# Fitting a minibinder to the helical face of a histidine kinase

The surface this binder covers is mostly helical, with leucines, isoleucines and tyrosines lying among charged and polar side chains. It belongs to a histidine kinase from Bacillota, and the sequence may represent just one domain.

Target: MTEDELLENASKLTSITNQLKLISRLIENVEYARLSGDEPTVFYQINSGLLGIINEGLVDIQEVIKGVSDEICPD

Starting 80-residue minibinder: MPKWLKDLLKYYKEFLKVQKKRKPAPDDDKYIEQVEEILENPDDYSNDEVVEYIEEVLDYLEENNPSLYKLGNFGDLKKQ

Predicted structure:
Amino acid sequence: MTEDELLENASKLTSITNQLKLISRLIENVEYARLSGDEPTVFYQINSGLLGIINEGLVDIQEVIKGVSDEICPD
Amino acid sequence: MPKWLKDLLKYYKEFLKVQKKRKPAPDDDKYIEQVEEILENPDDYSNDEVVEYIEEVLDYLEENNPSLYKLGNFGDLKKQ
């Protein structure tokens, strides 16, 4: 594996780490709104499909991880 | 740009519009227009740049609505 290929894969892993941090922040915002008693905000978040978007993100990140794994270990 | 980031941008565009109607703040249009710019020109932005813009939107919402996102103040729940 060339140095350029290693840097590219490392960049992909860093990017999905940042996306996972964002997902964690989205989940925290729902939980904090719930614990704060802000029922209208929680209702909006759930009914507008935020949890579905989070699941799409997790699925997409899994596919990126698989892609990096396949490049590192093509056999 | 992955679909989930596009969907998240659309989600926060609508959230910003709802908050603008409820409690207008000086930079509401700036953040709405930034989200619209990214959605119209997705090839101009890396995934990391999109994540950073969404983080800025979240920071803005927290700064302008601290009572909605008041972390760590669980004893301040309003029970009648």
């Amino acid at each position: 594996m060339t140095e350029d290929e290693l840097l590219e894969n490392a960049s992909k892993l860093t990017s999905i780490t940042n996306q996972l941090k964002l997902i964690s922040r989205l989940i925290e915002n729902v939980e904090y709104a719930r614990l704060s008693g802000d029922e209208p905000t929680v209702f909006y978040q759930i009914n507008s499909g935020l949890l579905g978007i989070i699941n799409e993100g997790l699925v997409d990140i899994q596919e990126v991880i698989k892609g990096v794994s396949d490049e590192i270990c093509p056999d | 740009m992955p679909k989930w980031l596009k969907d998240l941008l659309k989600y926060y565009k609508e959230f910003l519009k709802v908050q603008k109607k409820r409690k207008p703040a000086p930079d509401d249009d700036k953040y709405i227009e930034q989200v619209e710019e990214i959605l119209e020109n997705p090839d101009d932005y890396s995934n990391d740049e999109v994540v950073e813009y969404i983080e800025e939107v979240l920071d803005y919402l927290e700064e302008n609505n601290p009572s909605l996102y008041k972390l760590g103040n669980f004893g301040d729940l309003k029970k009648q």

All structures and binding effects here are model predictions, so experiments might show something different. Each mutant is made from the baseline, the best design so far.

## Glu55Tyr, Leu58Tyr, Phe74Met

Q: Binder Glu55 and Leu58 meet target Arg25, while Phe74 rests against target Tyr32 and Leu35. What do two tyrosines and a methionine do?

A: Predicted binding is weaker. Both tyrosines contact Arg25 and Met74 meets target Glu28, but positions 55 and 62 lose their salt bridges to Arg25, which may outweigh the new packing.

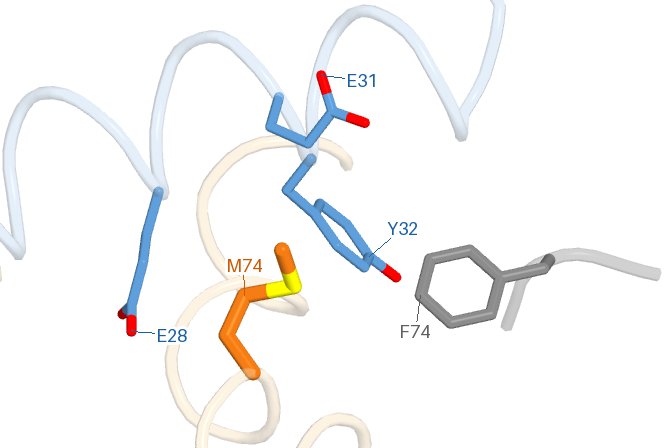
Phe74Met near target Glu28, Glu31 and Tyr32, with the old side chain gray, the new one orange and target residues blue. Only one of the repeated predictions is pictured each time, with dashes for its possible hydrogen bonds; the description keeps to bonds found in a majority of the models.

## Leu8Tyr, Tyr11Thr, Val51Leu

Q: Binder Leu8, Tyr11 and Val51 cover a patch including target Leu22, Leu26, Leu50 and Ile53. What if positions 8 and 51 grow while 11 shrinks?

A: The mutant comes out far behind in the prediction, with no reliable placement on the target. Crowding and lost hydrophobic packing are both plausible.

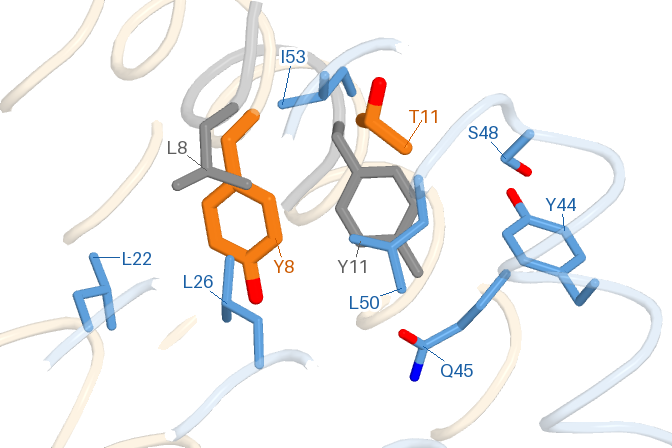
Leu8Tyr and Tyr11Thr with target Leu22, Leu26, Tyr44 and Ile53.

## Pro2His, Tyr11Gly, Leu58Gln

Q: Binder Pro2 grazes target Asp60, Tyr11 lies against Tyr44, Ser48, Leu50 and Ile53, and Leu58 meets Arg25. How do histidine, glycine and glutamine compare?

A: Predicted binding is much weaker. His2 contacts Asp60 and Gln58 hydrogen-bonds to Arg25, but the binder shifts and its Phe15 leaves Tyr44. Glycine probably empties an important site and may loosen the helix.

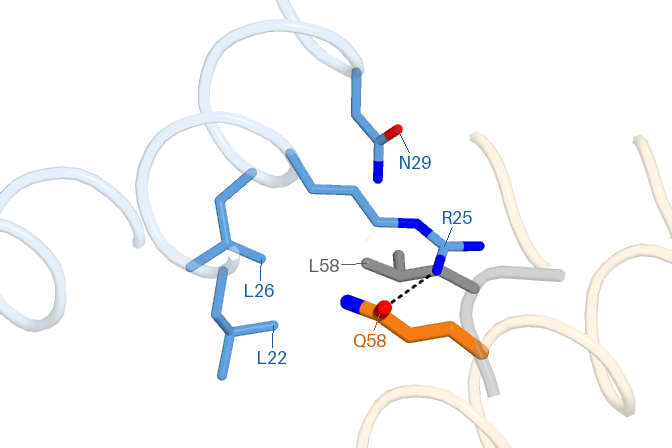
Leu58Gln with target Leu22, Arg25, Leu26 and Asn29.

## Tyr12Trp, Leu71Lys, Leu77Val

Q: Binder Tyr12 touches target Leu26, Leu71 touches Tyr32, and Leu77 skims Leu35. What happens with tryptophan, lysine and valine?

A: The set is predicted to be neutral. Trp12 keeps Leu26 and Val77 settles against Leu35, perhaps offsetting contacts lost at binder positions 8, 48 and 71.

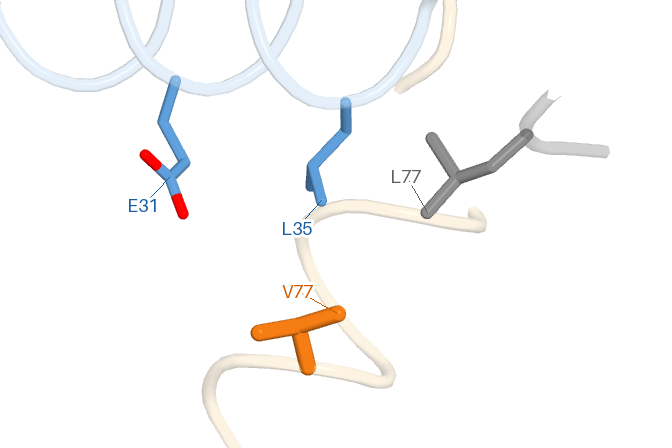
Leu77Val beside target Glu31 and Leu35.

## Tyr11Phe, Leu58Ile, Tyr69Leu

Q: Binder Tyr11 occupies the patch around target Leu50, Leu58 meets target Arg25, and Tyr69 has no stable partner. How do phenylalanine, isoleucine and leucine fare?

A: Predicted binding is stronger, and this becomes the baseline. Phe11 contacts target Gln45, Ser48 and Leu50, Ile58 keeps Arg25, and Leu69 brushes Tyr32 and Ser36. Binder Ser67 gains a hydrogen bond to target Asp38. A less polar ring or a better seated loop could be responsible.

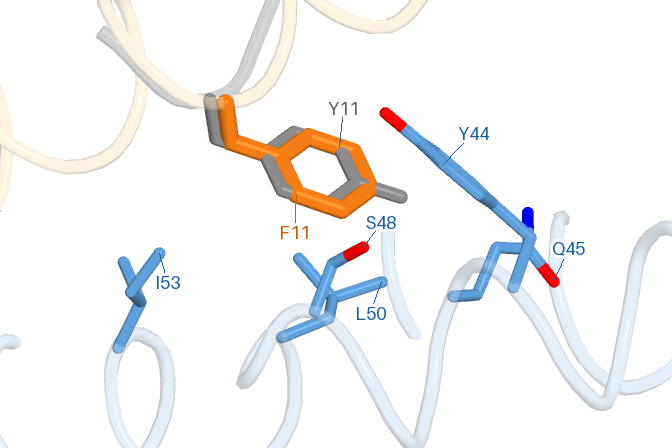
Tyr11Phe among target Tyr44, Gln45, Ser48, Leu50 and Ile53.

## Glu52Asn, Leu61Arg, Lys78Arg

Q: None of these three binder residues holds a lasting target contact. What do an asparagine and two arginines change?

A: The mutant comes out ahead in the prediction, and all three substitutions carry forward. Only Arg78 reaches the target, forming a salt bridge with Glu28 despite the nearby positive Arg25. That may help, as may new contacts from the binder's first helix to target Thr41 and Tyr44, although some others disappear.

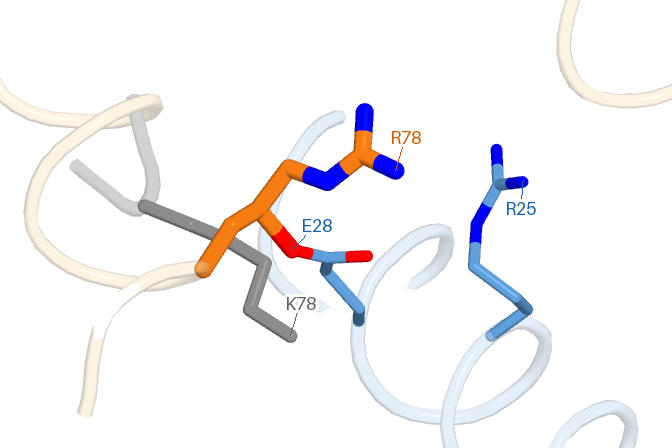
Lys78Arg with target Arg25 and Glu28.

## Lys70Ser, Asn73Ser, Phe74Tyr

Q: Binder Lys70 and Asn73 lack steady partners, while Phe74 leans on target Tyr32. What follows from two serines and a tyrosine?

A: Predicted binding is about the same. The serines stay unengaged and Tyr74 only grazes target Glu28, suggesting that this ring's contact with Tyr32 is dispensable.

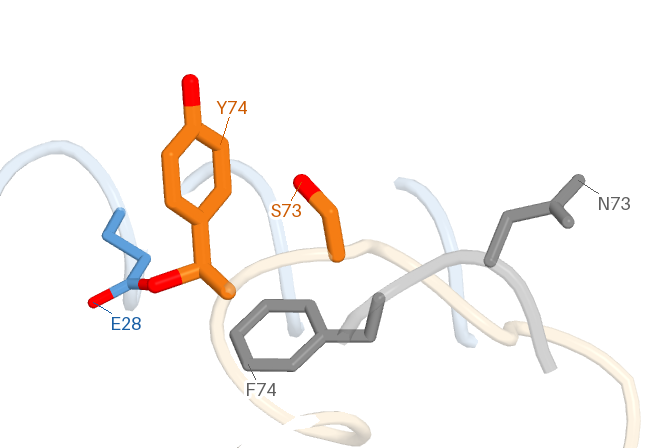
Phe74Tyr and Asn73Ser with target Glu28.

## Trp4Phe, Leu5Gln, Leu71Phe

Q: Binder Trp4 hydrogen-bonds to target Gln19 and covers Ile23, Glu56, Gly57 and Asp60. Leu5 skims target Gln19 and Leu22, and Leu71 meets Leu35 and Ser36. How do two phenylalanines and a glutamine compare?

A: They are predicted to be deleterious together. Phe4 still packs but cannot donate tryptophan's hydrogen bond, a possible cost. Neither Gln5 nor Phe71 holds a contact.

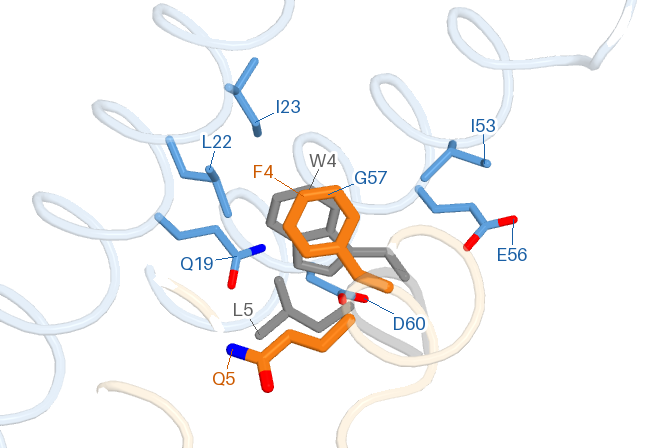
Trp4Phe and Leu5Gln with target Gln19, Leu22, Ile23 and Gly57.

## Trp4Lys, Gln19Asn, Ile54Tyr

Q: Binder Trp4 spans two target helices, the binder's own Gln19 hydrogen-bonds to target Thr41, and Ile54 meets target Leu22. What about lysine, asparagine and tyrosine?

A: Predicted binding is far weaker, and no dependable arrangement emerges. Losing the broad ring or crowding Leu22 might explain it.

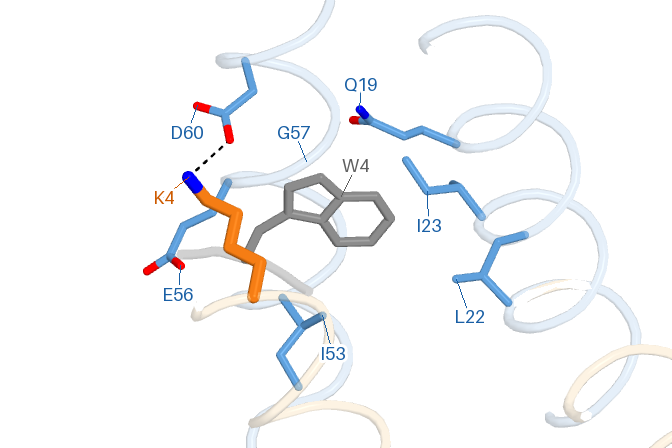
Trp4Lys with target Gln19, Ile23, Glu56 and Asp60.

## Trp4Arg, Glu14Pro, Arg78Leu

Q: Binder Trp4 borders target Glu56 and Asp60, Glu14 grazes Tyr44, and Arg78 pairs with Glu28. How do arginine, proline and leucine fare?

A: This mutant falls far behind in the prediction. Arg4 keeps the hydrogen bond to target Gln19 but packs only against Gly57, and Leu78 cannot form a salt bridge. Proline may also distort the first helix.

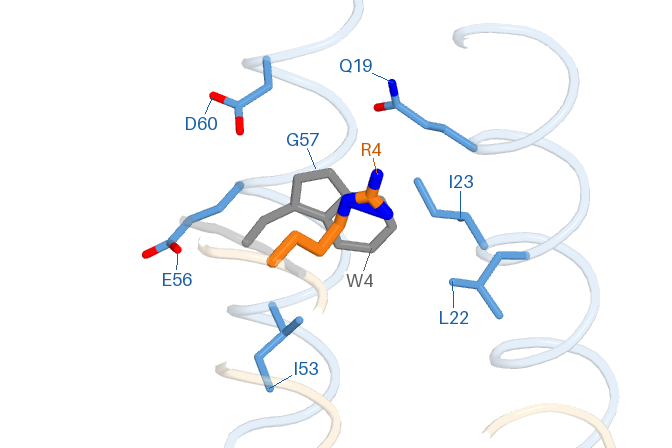
Trp4Arg with target Gln19, Glu56, Gly57 and Asp60.

## Leu5Gln, Asp48Tyr, Phe74Ile

Q: Binder Leu5 skims target Gln19, Asp48 hydrogen-bonds to Asn18, and Phe74 touches Tyr32. What do glutamine, tyrosine and isoleucine bring?

A: Predicted binding is weaker. Gln5 gains a hydrogen bond to target Gln19, but binder Val51 loses that neighbor, and Tyr48 and Ile74 make only glancing contacts. The start of the third helix may sit less snugly.

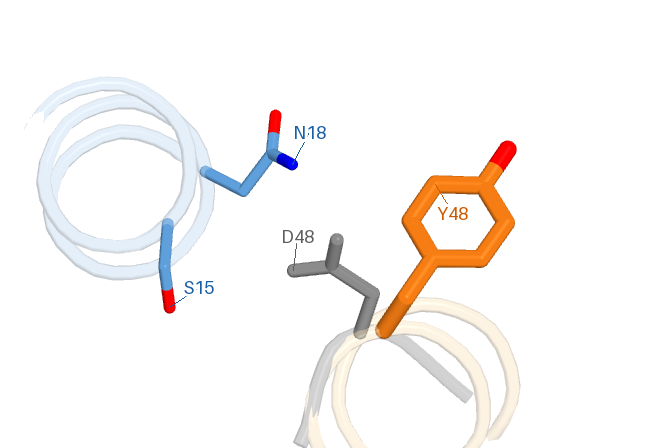
Asp48Tyr beside target Ser15 and Asn18.

## Phe15Val, Glu62Lys, Leu68Phe

Q: Binder Phe15 covers target Thr41 and Tyr44, Glu62 pairs with Arg25, and Leu68 meets Tyr32. What happens with valine, lysine and phenylalanine?

A: The combination is predicted to be strongly deleterious. Lys62 puts positive charge beside Arg25, Val15 keeps only Tyr44, and Phe68 leaves Tyr32. Binder Arg22 also loses its salt bridge to target Asp38. Repulsion and looser packing probably both contribute.

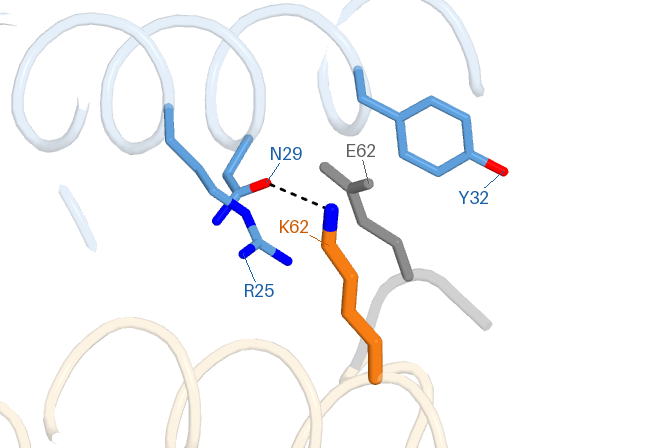
Glu62Lys with target Arg25, Asn29 and Tyr32.

## Phe11Tyr, Glu55Asn, Ser67Lys

Q: Binder Phe11 fills the patch around target Leu50, Glu55 now only brushes Arg25 and its neighbors, and Ser67 touches Ser36. How do tyrosine, asparagine and lysine compare?

A: The mutant comes out behind in the prediction. Asn55 hydrogen-bonds to Arg25, but Tyr11 loses target Gln45 and Lys67 hardly reaches Ser36. This fits a preference for phenylalanine at 11 without isolating it.

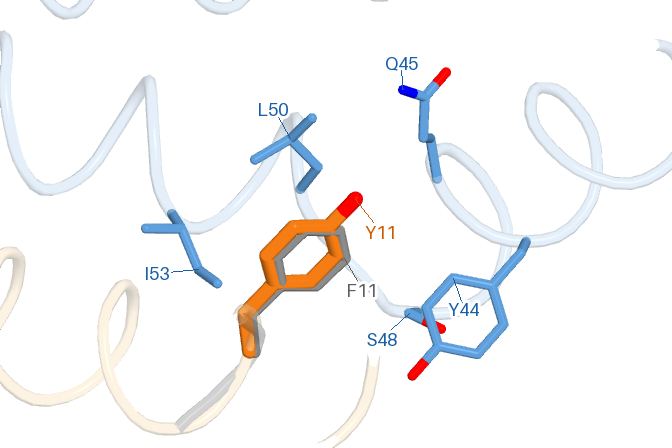
Phe11Tyr among target Tyr44, Gln45, Ser48, Leu50 and Ile53.

## Lys3Ser, Phe74Tyr, Leu77Glu

Q: Binder Lys3 pairs with target Glu56, Phe74 meets Tyr32, and Leu77 grazes Glu31. What do serine, tyrosine and glutamate change?

A: Predicted binding holds roughly level. Ser3 hydrogen-bonds to Glu56, perhaps standing in for the salt bridge, while Tyr74 and Glu77 find no stable partners.

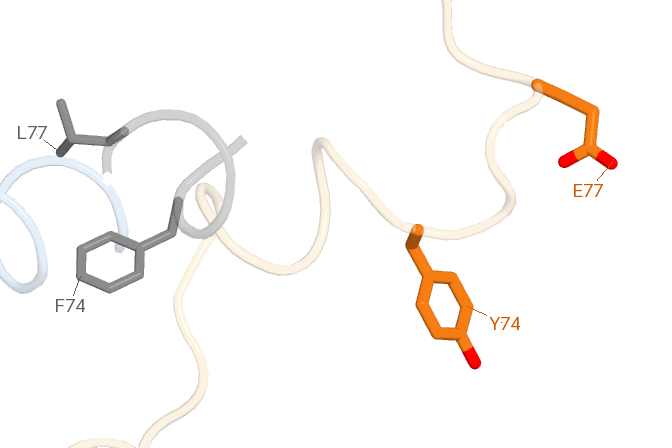
Phe74Tyr and Leu77Glu, with no target residue close enough to draw.

## Lys23Ala, Glu55Trp, Arg78Tyr

Q: Binder Lys23 skims target Asp38, Glu55 lies near Arg25, and Arg78 pairs with Glu28. What if alanine and two aromatics replace these charges?

A: The trade is predicted to be neutral. Trp55 lies across target Lys21, Leu22 and Arg25, and Tyr78 meets Leu35. Added packing may compensate for the lost salt bridge.

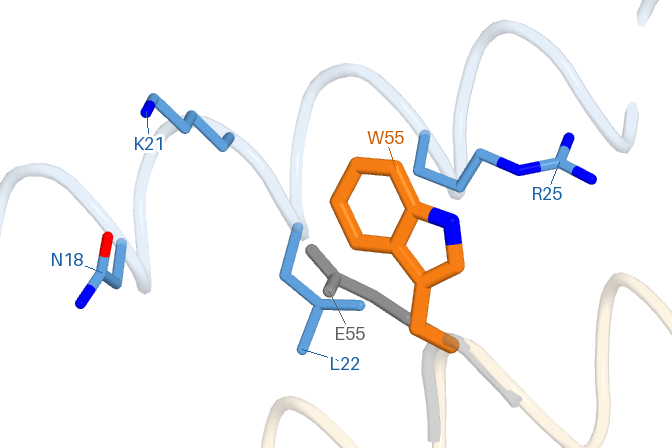
Glu55Trp with target Asn18, Lys21, Leu22 and Arg25.

## Glu62Gln, Lys70Glu, Leu71Thr

Q: Binder Glu62 engages target Arg25, Asn29 and Tyr32, Lys70 has no steady partner, and Leu71 meets Leu35 and Ser36. How do glutamine, glutamate and threonine fare?

A: The prediction is about even. Thr71 disengages, but Gln62 hydrogen-bonds to target Arg25, Glu28 and Asn29, so a neutral polar network can apparently replace the charge pair.

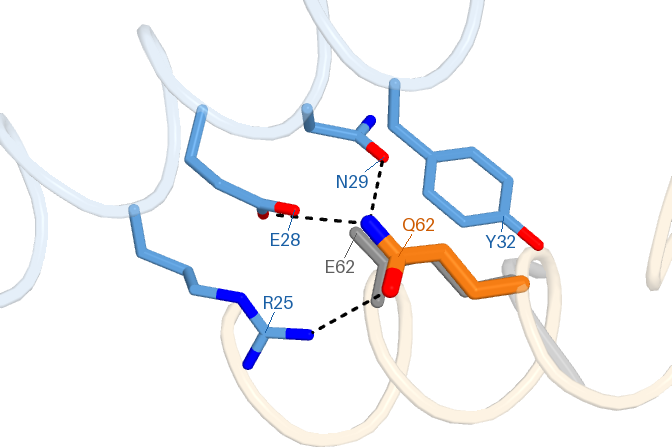
Glu62Gln with target Arg25, Glu28, Asn29 and Tyr32.

## Tyr12Trp, Glu14Ile, Leu68Phe

Q: Binder Tyr12 touches target Leu26, Glu14 grazes Tyr44, and Leu68 meets Tyr32. What follows from tryptophan, isoleucine and phenylalanine?

A: Predicted binding is essentially unchanged. Trp12 and Ile14 keep their predecessors' contacts, which may explain the tie, while Phe68 only brushes target Leu35.

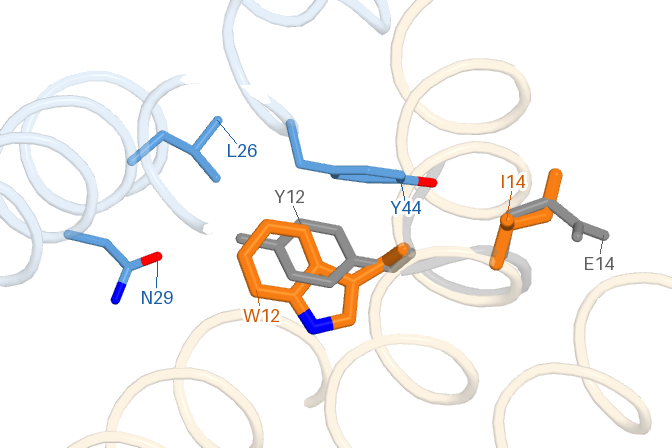
Tyr12Trp and Glu14Ile with target Leu26, Asn29 and Tyr44.

## What this target wants

The best design carries Tyr11Phe, Leu58Ile and Tyr69Leu together with Glu52Asn, Leu61Arg and Lys78Arg. Its predicted binding is much stronger than the starting design's.

Final design: MPKWLKDLLKFYKEFLKVQKKRKPAPDDDKYIEQVEEILENPDDYSNDEVVNYIEEVIDYREENNPSLLKLGNFGDLRKQ

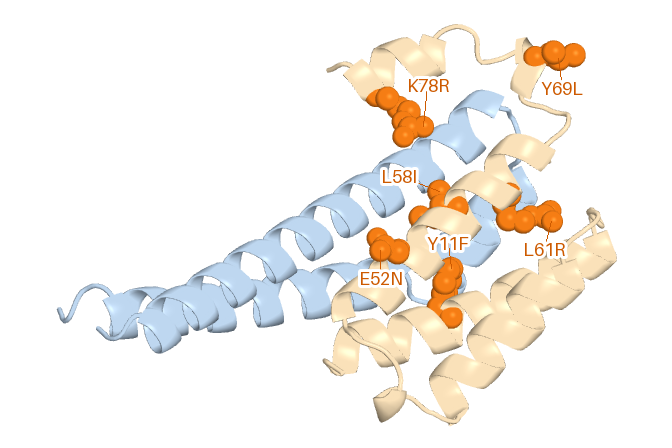
The final complex, with the target pale blue, the binder pale orange and the substituted side chains as orange spheres.

Because substitutions come in groups, preferences at single positions are inferences. On the binder's first helix, the predictions favor large hydrophobic side chains: tryptophan at 4 to pack and hydrogen-bond at target Gln19, leucine at 8 against target Leu26 and Ile53, and phenylalanines at 11 and 15 around target Tyr44.

On the third helix, they favor compact hydrophobics at 51, 54 and 58 along target Leu22 and Arg25, aspartate at 48 near target Asn18, and glutamate or glutamine at 62. Position 78 suits arginine facing target Glu28, though tyrosine is tolerated alongside Trp55. Positions 70, 73 and 77 appear permissive.

The predictions argue against losing the ring at 4 or 11, placing proline within the first helix, and putting a positive charge at 62 beside target Arg25.